A proline in a loop, just ahead of a leucine-rich helix, is the landmark of this site on the target, a bacterial UPF0033 domain-containing protein. The binder was a 120-residue nanobody. All structures and binding outcomes here came from computation, and none was measured.

Target sequence: MAEIVDARGLSCPEPVLLTLETIKKLGKGEIEILVDTDTSRENVSRAAQSMGWQIVEVQQEEAWYRVKISKD

Starting nanobody: QVQLVESGGGMVQPGGSLRLSCAASGFTFSIALMSWVRRAPGKGPEWVSYIDEDGDFIIYADSVKGRFTISRDNAKNTLYLQMNSLKPEDTALYYCARHEIIGGKIETYWGQGTQVTVSS

A model of the two together, with the target as the first chain:
Amino acid sequence: MAEIVDARGLSCPEPVLLTLETIKKLGKGEIEILVDTDTSRENVSRAAQSMGWQIVEVQQEEAWYRVKISKD
Amino acid sequence: QVQLVESGGGMVQPGGSLRLSCAASGFTFSIALMSWVRRAPGKGPEWVSYIDEDGDFIIYADSVKGRFTISRDNAKNTLYLQMNSLKPEDTALYYCARHEIIGGKIETYWGQGTQVTVSS
């Protein structure tokens, strides 16, 4: 079951900080991060990859993005 | 009261180096989540680097990876940013930021910033 991090409405560096906090808390599993700018999408993806998590899916909604990451 | 005081900025030629310091007081630094953020003229804030309380998790923006090194000295309540191979596009006001996550909400405290100017 994926953990959800809703970072919409947050600005640099807050979406990355919430993502990293959740990654540290879980250690492994699946996380979906919700962000509303291209910059945040790029930054959370990069932060996740640097921690050894894979980007499983990036879905663009009307005004925001859903970034799904995982680590087994 | 929380205080963050940046120093170490200045003017430097392309390819040069600078080391920024951030002196922290008014909170328990050793458990604080810390970042460097910069603001270039005419641009919004750009996250530069993050370091957790123990230094076990360190992340850099791609634009500075391999050139900048974040570190902390918890005994001296000081955060550092070593900047090497500086480029004109690194010109910005550099801020020390302390983050606190309470109940899933982020609070961020900012310093006043230190200016870094890279030009020939």
């Amino acid at each position: 079951m994926a953990e959800i991090v809703d970072a919409r409405g947050l600005s640099c560096p807050e979406p990355v900080l919430l993502t990293l906090e959740t990654i540290k808390k879980l250690g492994k599993g699946e996380i979906e991060i919700l962000v509303d700018t291209d910059t945040s999408r790029e930054n959370v993806s990069r932060a996740a990859q640097s921690m050894g998590w894979q980007i499983v899916e990036v879905q663009q909604e009307e005004a925001w993005y859903r970034v799904k990451i995982s680590k087994d | 009261q929380v205080q963050l005081v940046e120093s170490g900025g200045g003017m430097v030629q392309p390819g040069g180096s600078l080391r920024l310091s951030c002196a922290a007081s008014g909170f328990t630094f050793s458990i604080a989540l810390m970042s460097w953020v910069r603001r270039a003229p005419g641009k919004g804030p750009e996250w530069v680097s993050y370091i957790d309380e123990d230094g076990d998790f360190i992340i850099y923006a791609d634009s500075v990876k391999g050139r900048f090194t974040i570190s902390r000295d918890n005994a001296k309540n000081t955060l550092y940013l070593q900047m090497n191979s500086l480029k004109p596009e690194d010109t910005a006001l550099y801020y020390c930021a302390r983050h606190e996550i309470i109940g899933g909400k982020i609070e961020t405290y900012w310093g006043q910033g230190t200016q870094v100017t890279v030009s020939s």

Residues are numbered sequentially along each chain, not by an antibody scheme. At the start, that proline, target Pro13, lay against the binder's Val37, Trp47 and His99. In CDR2, Tyr50, Phe57 and Ile59 covered a hydrophobic patch that included target Leu17, Leu20 and Met51, while Asp52 formed a salt bridge with target Lys24. Each variant was a single substitution in the running best.

Under Y50D, predicted binding to the target was essentially unaffected, and the starting design stayed in place. Tyr50 in CDR2 had rested on target Leu17 and Leu20, whereas aspartate reached only Leu17. Trading an aromatic ring for a charge beside leucines would normally be costly, and the contacts did not explain why it was tolerated.

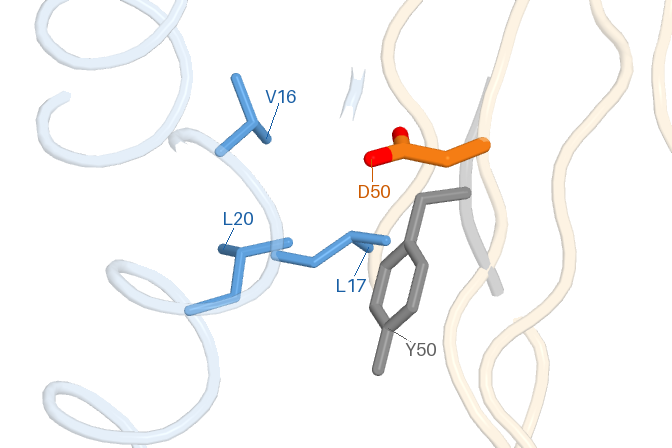
Y50D beside target Val16, Leu17 and Leu20, with the old side chain in gray, the new one in orange and target residues in blue. In every panel, a dashed line is a polar contact in that particular model; the description keeps to bonds found in a majority of the models.

The H99S variant was predicted to bind the target more avidly than the running best, and it was carried forward. His99 in CDR3 had pressed against target Pro13 and Leu17, which serine only grazed. Elsewhere, binder Ser35, Val37 and Pro45 gained contacts with target Pro13, Cys12 and Thr39, respectively, although binder Trp47 left Pro13 and binder Asp62 lost its salt bridge to target Arg46. Removing the ring may have let the surrounding surface settle against the target loop.

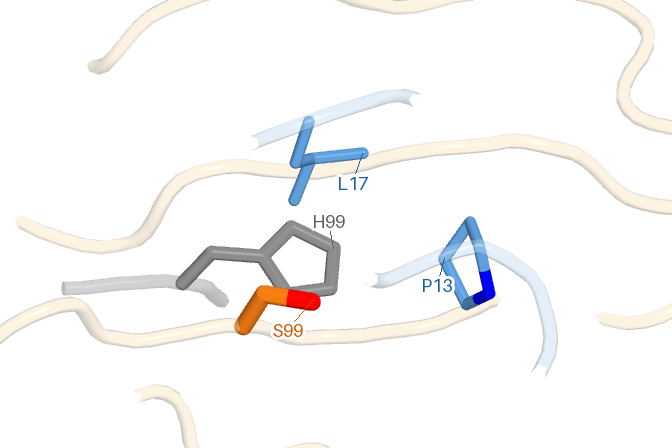
H99S with target Pro13 and Leu17.

For E107N, the computed binding outlook was neutral, so Glu107 stayed. This CDR3 residue hardly reached target Glu14 as either glutamate or asparagine. Removing a negative charge near another might have been expected to help, but the two were perhaps too loosely associated for it to matter. A new contact between binder Trp110 and target Pro13 brought no evident benefit.

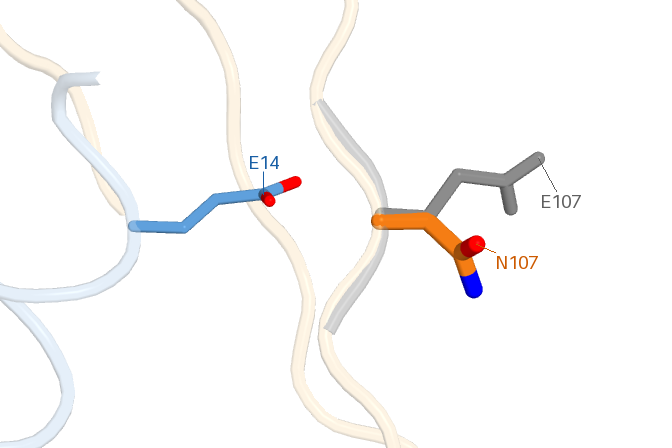
E107N with target Glu14.

The binder was changed by S99F, and what followed for predicted binding was impairment. Phenylalanine restored close contact with target Pro13 and Leu17, but binder Ser35 and Ala97 came away from Pro13, and binder Thr108 lost its backbone hydrogen bond to target Glu14. Like histidine, the ring seemed to make its own contacts at its neighbors' expense. Ser99 was retained.

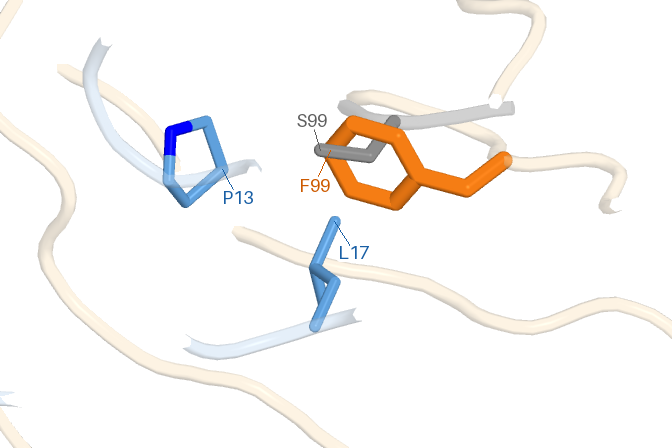
S99F with target Pro13 and Leu17.

With I106L, the modelled complex seemed about as tightly bound, and the running best was unchanged. Ile106 in CDR3 had touched target Leu10, Glu14, Leu17 and Leu18. Leucine kept only Glu14 and Leu18, and the backbone hydrogen bond from binder Thr108 to Glu14 disappeared. A similarly sized aliphatic side chain apparently served well enough despite these losses.

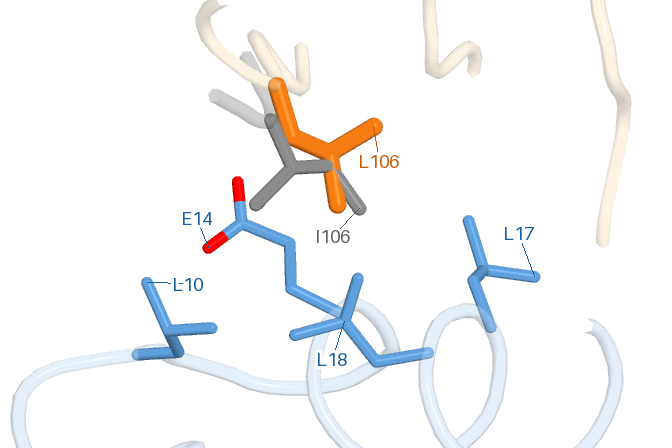
I106L among target Leu10, Glu14, Leu17 and Leu18.

The calculations indicated that S99I disfavored complex formation with the target, so serine stayed. Isoleucine leaned on target Pro13 and Leu17, where serine had made only glancing contact, while binder Ser35 lost Pro13 and binder Ile106 lost Leu17. With histidine, phenylalanine and isoleucine all behind serine, the likely problem at this position was bulk, whether aromatic or aliphatic.

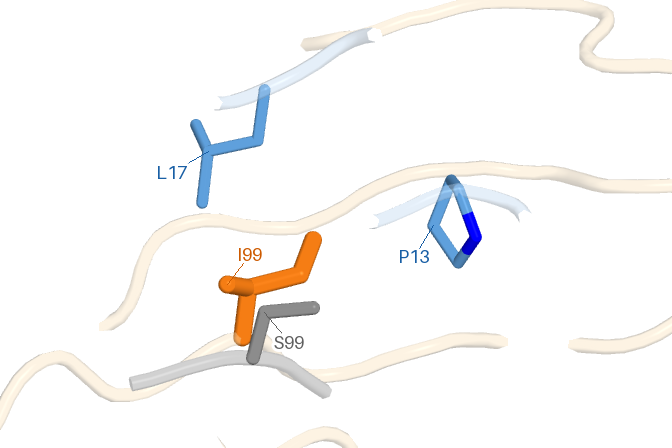
S99I with target Pro13 and Leu17.

Under T108N, predicted binding was worse, and the substitution was dropped. Thr108 in CDR3 had nestled against target Glu14 and hydrogen-bonded to it through both side chain and backbone. Asparagine kept the packing and a hydrogen bond but lost the backbone one, and binder Ile106 drew away from target Leu10. Those same losses had been tolerated with I106L, so they were probably not the whole explanation.

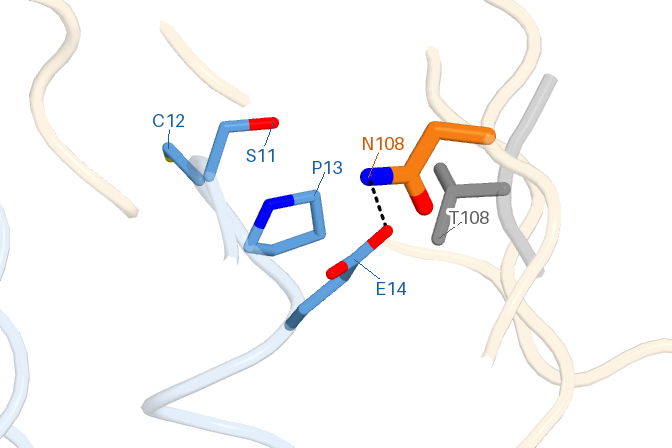
T108N near target Ser11, Cys12, Pro13 and Glu14.

The T108V variant was expected to bind less avidly than the running best and was set aside. Valine, shaped like threonine but without the hydroxyl, touched target Pro13 and Glu14 and made no hydrogen bond to the glutamate. Binder Leu33 and Trp110 gained contacts with target Glu21 and Pro13, while binder Ser35 lost Pro13 and Ile106 lost target Leu10. Together with the asparagine result, this suggested that Glu14 was best served by a hydroxyl on a compact side chain.

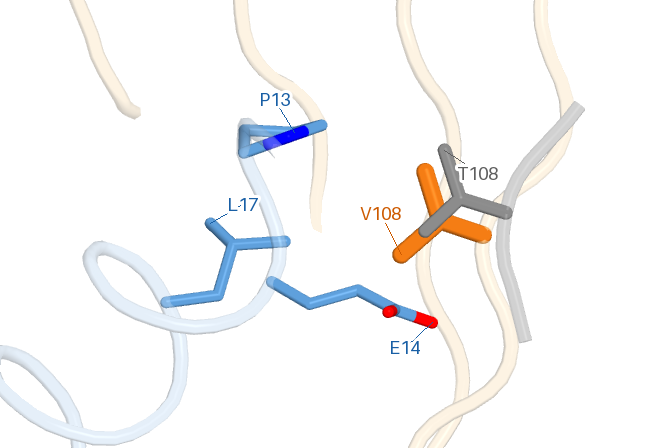
T108V near target Pro13, Glu14 and Leu17.

For I59T, the computed binding outlook was strongly positive, and this variant became the running best. In the preceding design, Ile59 in CDR2 had touched only target Met51. Threonine kept that contact, reached target Leu20 and formed a hydrogen bond with target Ser50. Binder Trp47 also settled against Ser50, while binder Tyr60 and Asp62 gave up their hydrogen bonds to it. Threonine plausibly suited this boundary between nonpolar and polar surface, offering a methyl group to one side and a hydroxyl to the other.

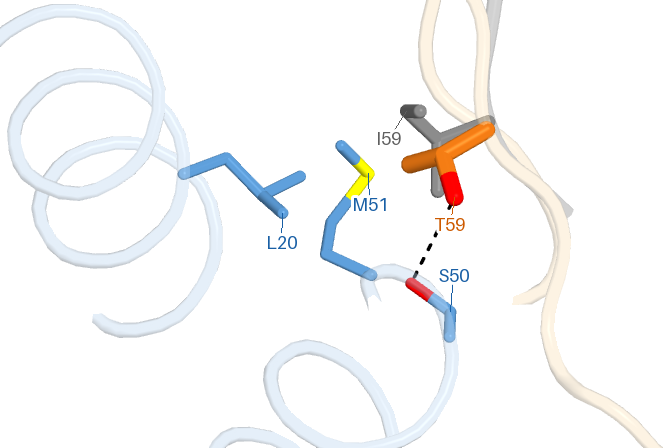
I59T with target Leu20, Ser50 and Met51.

Changing the binder by F57R led to a large impairment of predicted binding, and Phe57 was kept. Its ring in CDR2 had lain across target Lys24 and Met51, whereas arginine touched only Lys24. The salt bridge from binder Asp52 to Lys24 also broke, and binder Trp47 lost contact with target Arg46 and Ser50. A positive charge beside the lysine, combined with less hydrophobic cover for the methionine, was a reasonable explanation.

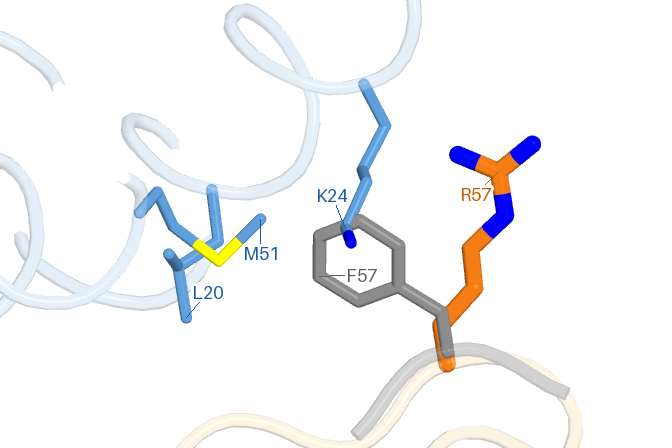
F57R with target Leu20, Lys24 and Met51.

With T59H, the modelled complex seemed far more loosely bound, so threonine remained. Histidine held on to target Met51 but lost both Leu20 and the hydrogen bond to Ser50. Farther away, binder Glu46 lost its salt bridge to target Arg46 and binder Leu33 left target Leu17. New contacts from binder Ile101 to target Leu18 and Glu21 did not compensate. Polarity alone was evidently insufficient, perhaps because the ring could not fit where the short hydroxyl had.

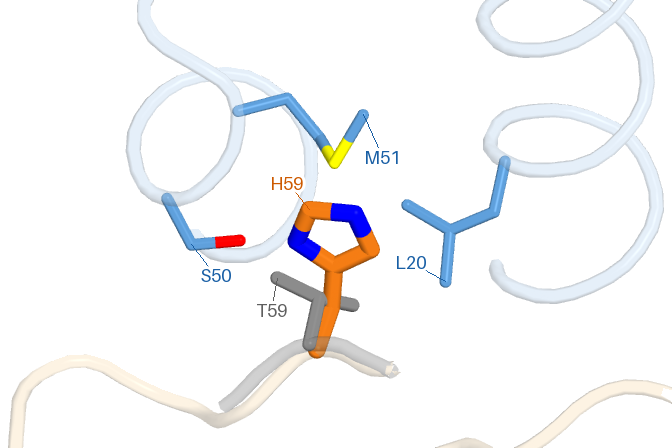
T59H with target Leu20, Ser50 and Met51.

The calculations indicated that L33I disfavored complex formation, and Leu33 stayed. Both isomers at this CDR1 position contacted target Leu17, but with isoleucine, nearby binder Ser35 no longer touched target Pro13. Branching closer to the backbone may have disturbed the local fit, though the contacts offered only that small clue.

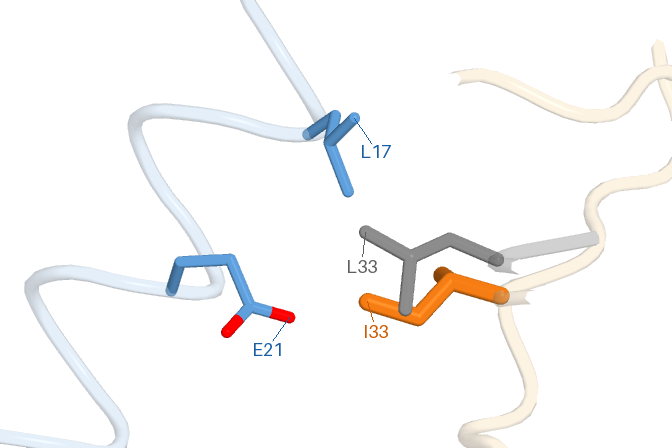
L33I beside target Leu17 and Glu21.

Under Y50W, predicted binding was far worse, and tyrosine was retained. In the running best, Tyr50 covered target Leu17 and Leu20 and by now also hydrogen-bonded to Glu21. Tryptophan kept the leucines but lost that bond. Binder Leu33, Ser35 and Pro45 parted from target Leu17, Pro13 and Thr39, although binder Glu53 gained a salt bridge to target Lys24. Since the much smaller aspartate had been tolerated, albeit in the starting design, excess bulk seemed the likeliest cause.

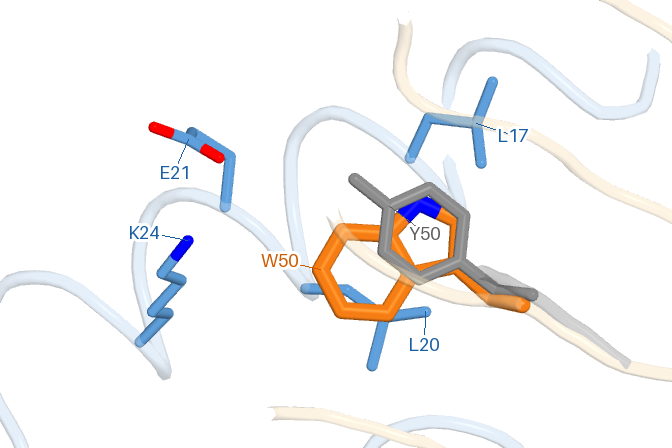
Y50W among target Leu17, Leu20, Glu21 and Lys24.

The T59F variant was predicted to bind much less avidly than the running best and was not kept. Phenylalanine still touched target Leu20 and Met51, but its side chain could not hydrogen-bond to Ser50. In the framework, binder Pro45 lost its contact with target Thr39 and its backbone hydrogen bond to Asn43, and binder Glu46 no longer lay against target Arg46. Isoleucine, histidine and phenylalanine had now all trailed threonine, pointing to a need for both small size and a well-placed hydroxyl.

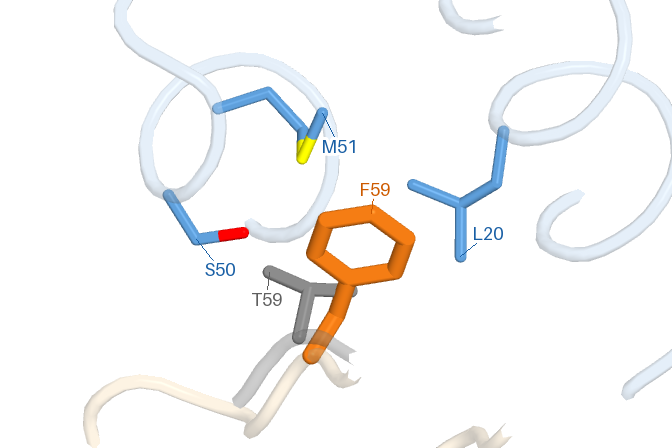
T59F with target Leu20, Ser50 and Met51.

For D52W, the computed binding outlook was strongly negative, so Asp52 stayed. Its salt bridge from CDR2 to target Lys24 gave way to tryptophan lying against target Glu21 and Lys24. Binder Leu33, Ser35 and Glu46 also lost packing against target Leu17, Pro13 and Arg46. A large neutral ring was probably a poor replacement for a charge partner, and it may have displaced the rest of the interface too.

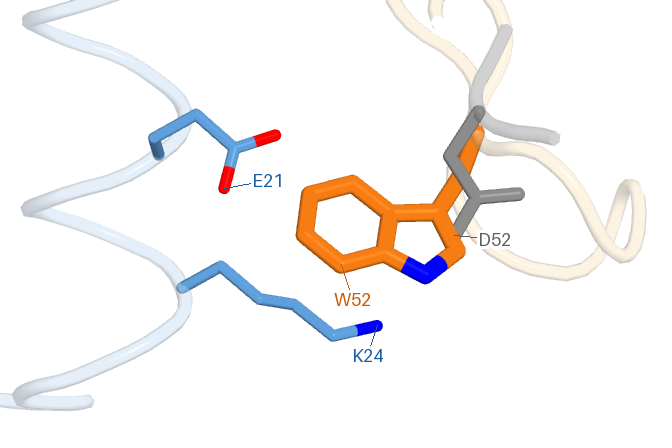
D52W beside target Glu21 and Lys24.

The binder was changed by S35L, and what followed for predicted binding was enhancement, so leucine was adopted. Both side chains at this CDR1 position touched target Pro13, and with leucine present, binder Val37 and Ala97 no longer did. Leucine presumably took over their role and gave the nonpolar proline ring a better hydrophobic partner than serine had been, even though it reached no new target residue.

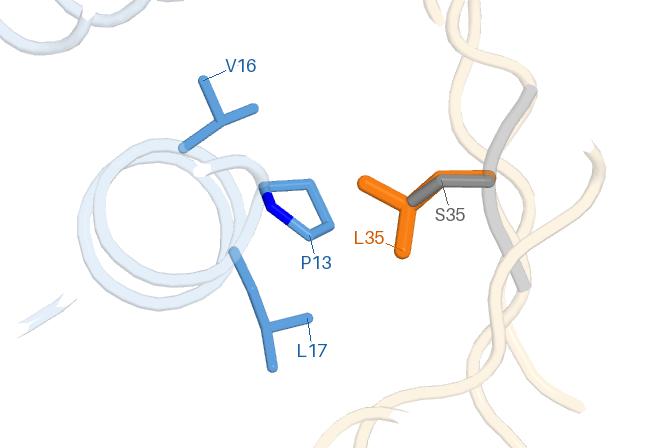
S35L near target Pro13, Val16 and Leu17.

The best design overall was H99S+I59T+S35L, which was predicted to bind far better than the start and had a confidently modelled interface.

Final sequence: QVQLVESGGGMVQPGGSLRLSCAASGFTFSIALMLWVRRAPGKGPEWVSYIDEDGDFITYADSVKGRFTISRDNAKNTLYLQMNSLKPEDTALYYCARSEIIGGKIETYWGQGTQVTVSS

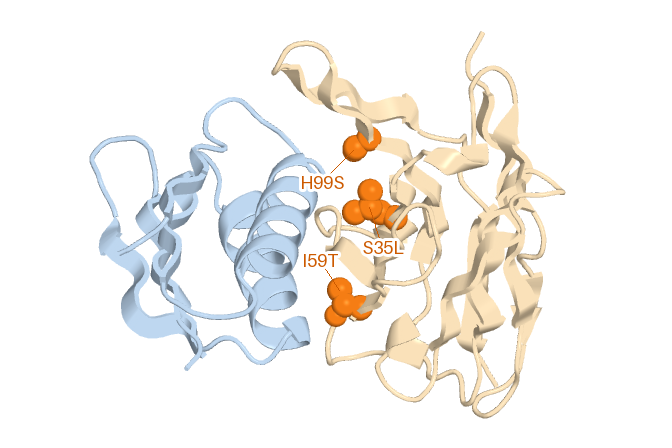
The whole final complex, with the target in pale blue, the binder in pale orange and the H99S+I59T+S35L side chains as orange spheres.

Around the target's Cys12 and Pro13, the predictions favored a nonpolar lining from binder Leu35, Val37 and Trp110, with a small serine at position 99 leaving room. Along the leucine-rich helix, they favored leucine over isoleucine at binder position 33, accepted either at 106, and found nothing better than tyrosine at 50. Binder Phe57 supplied aromatic cover for target Lys24 and Met51. The framework's Pro45, Glu46 and Trp47 engaged the helix bearing target Asn43 and Arg46, although no variant tested them directly.

The favored polar contacts came from short side chains: binder Thr59 with target Ser50, binder Thr108 with target Glu14, and binder Asp52 with target Lys24. Threonine at 59 gave the largest predicted gain. The things to avoid on the binder were bulk at 99, rings at 59, tryptophan at 50 or 52, arginine at 57, and asparagine or valine at 108. In these models, a larger side chain often made contacts of its own while its neighbors lost theirs, so each substitution was best judged by the fit of the whole interface.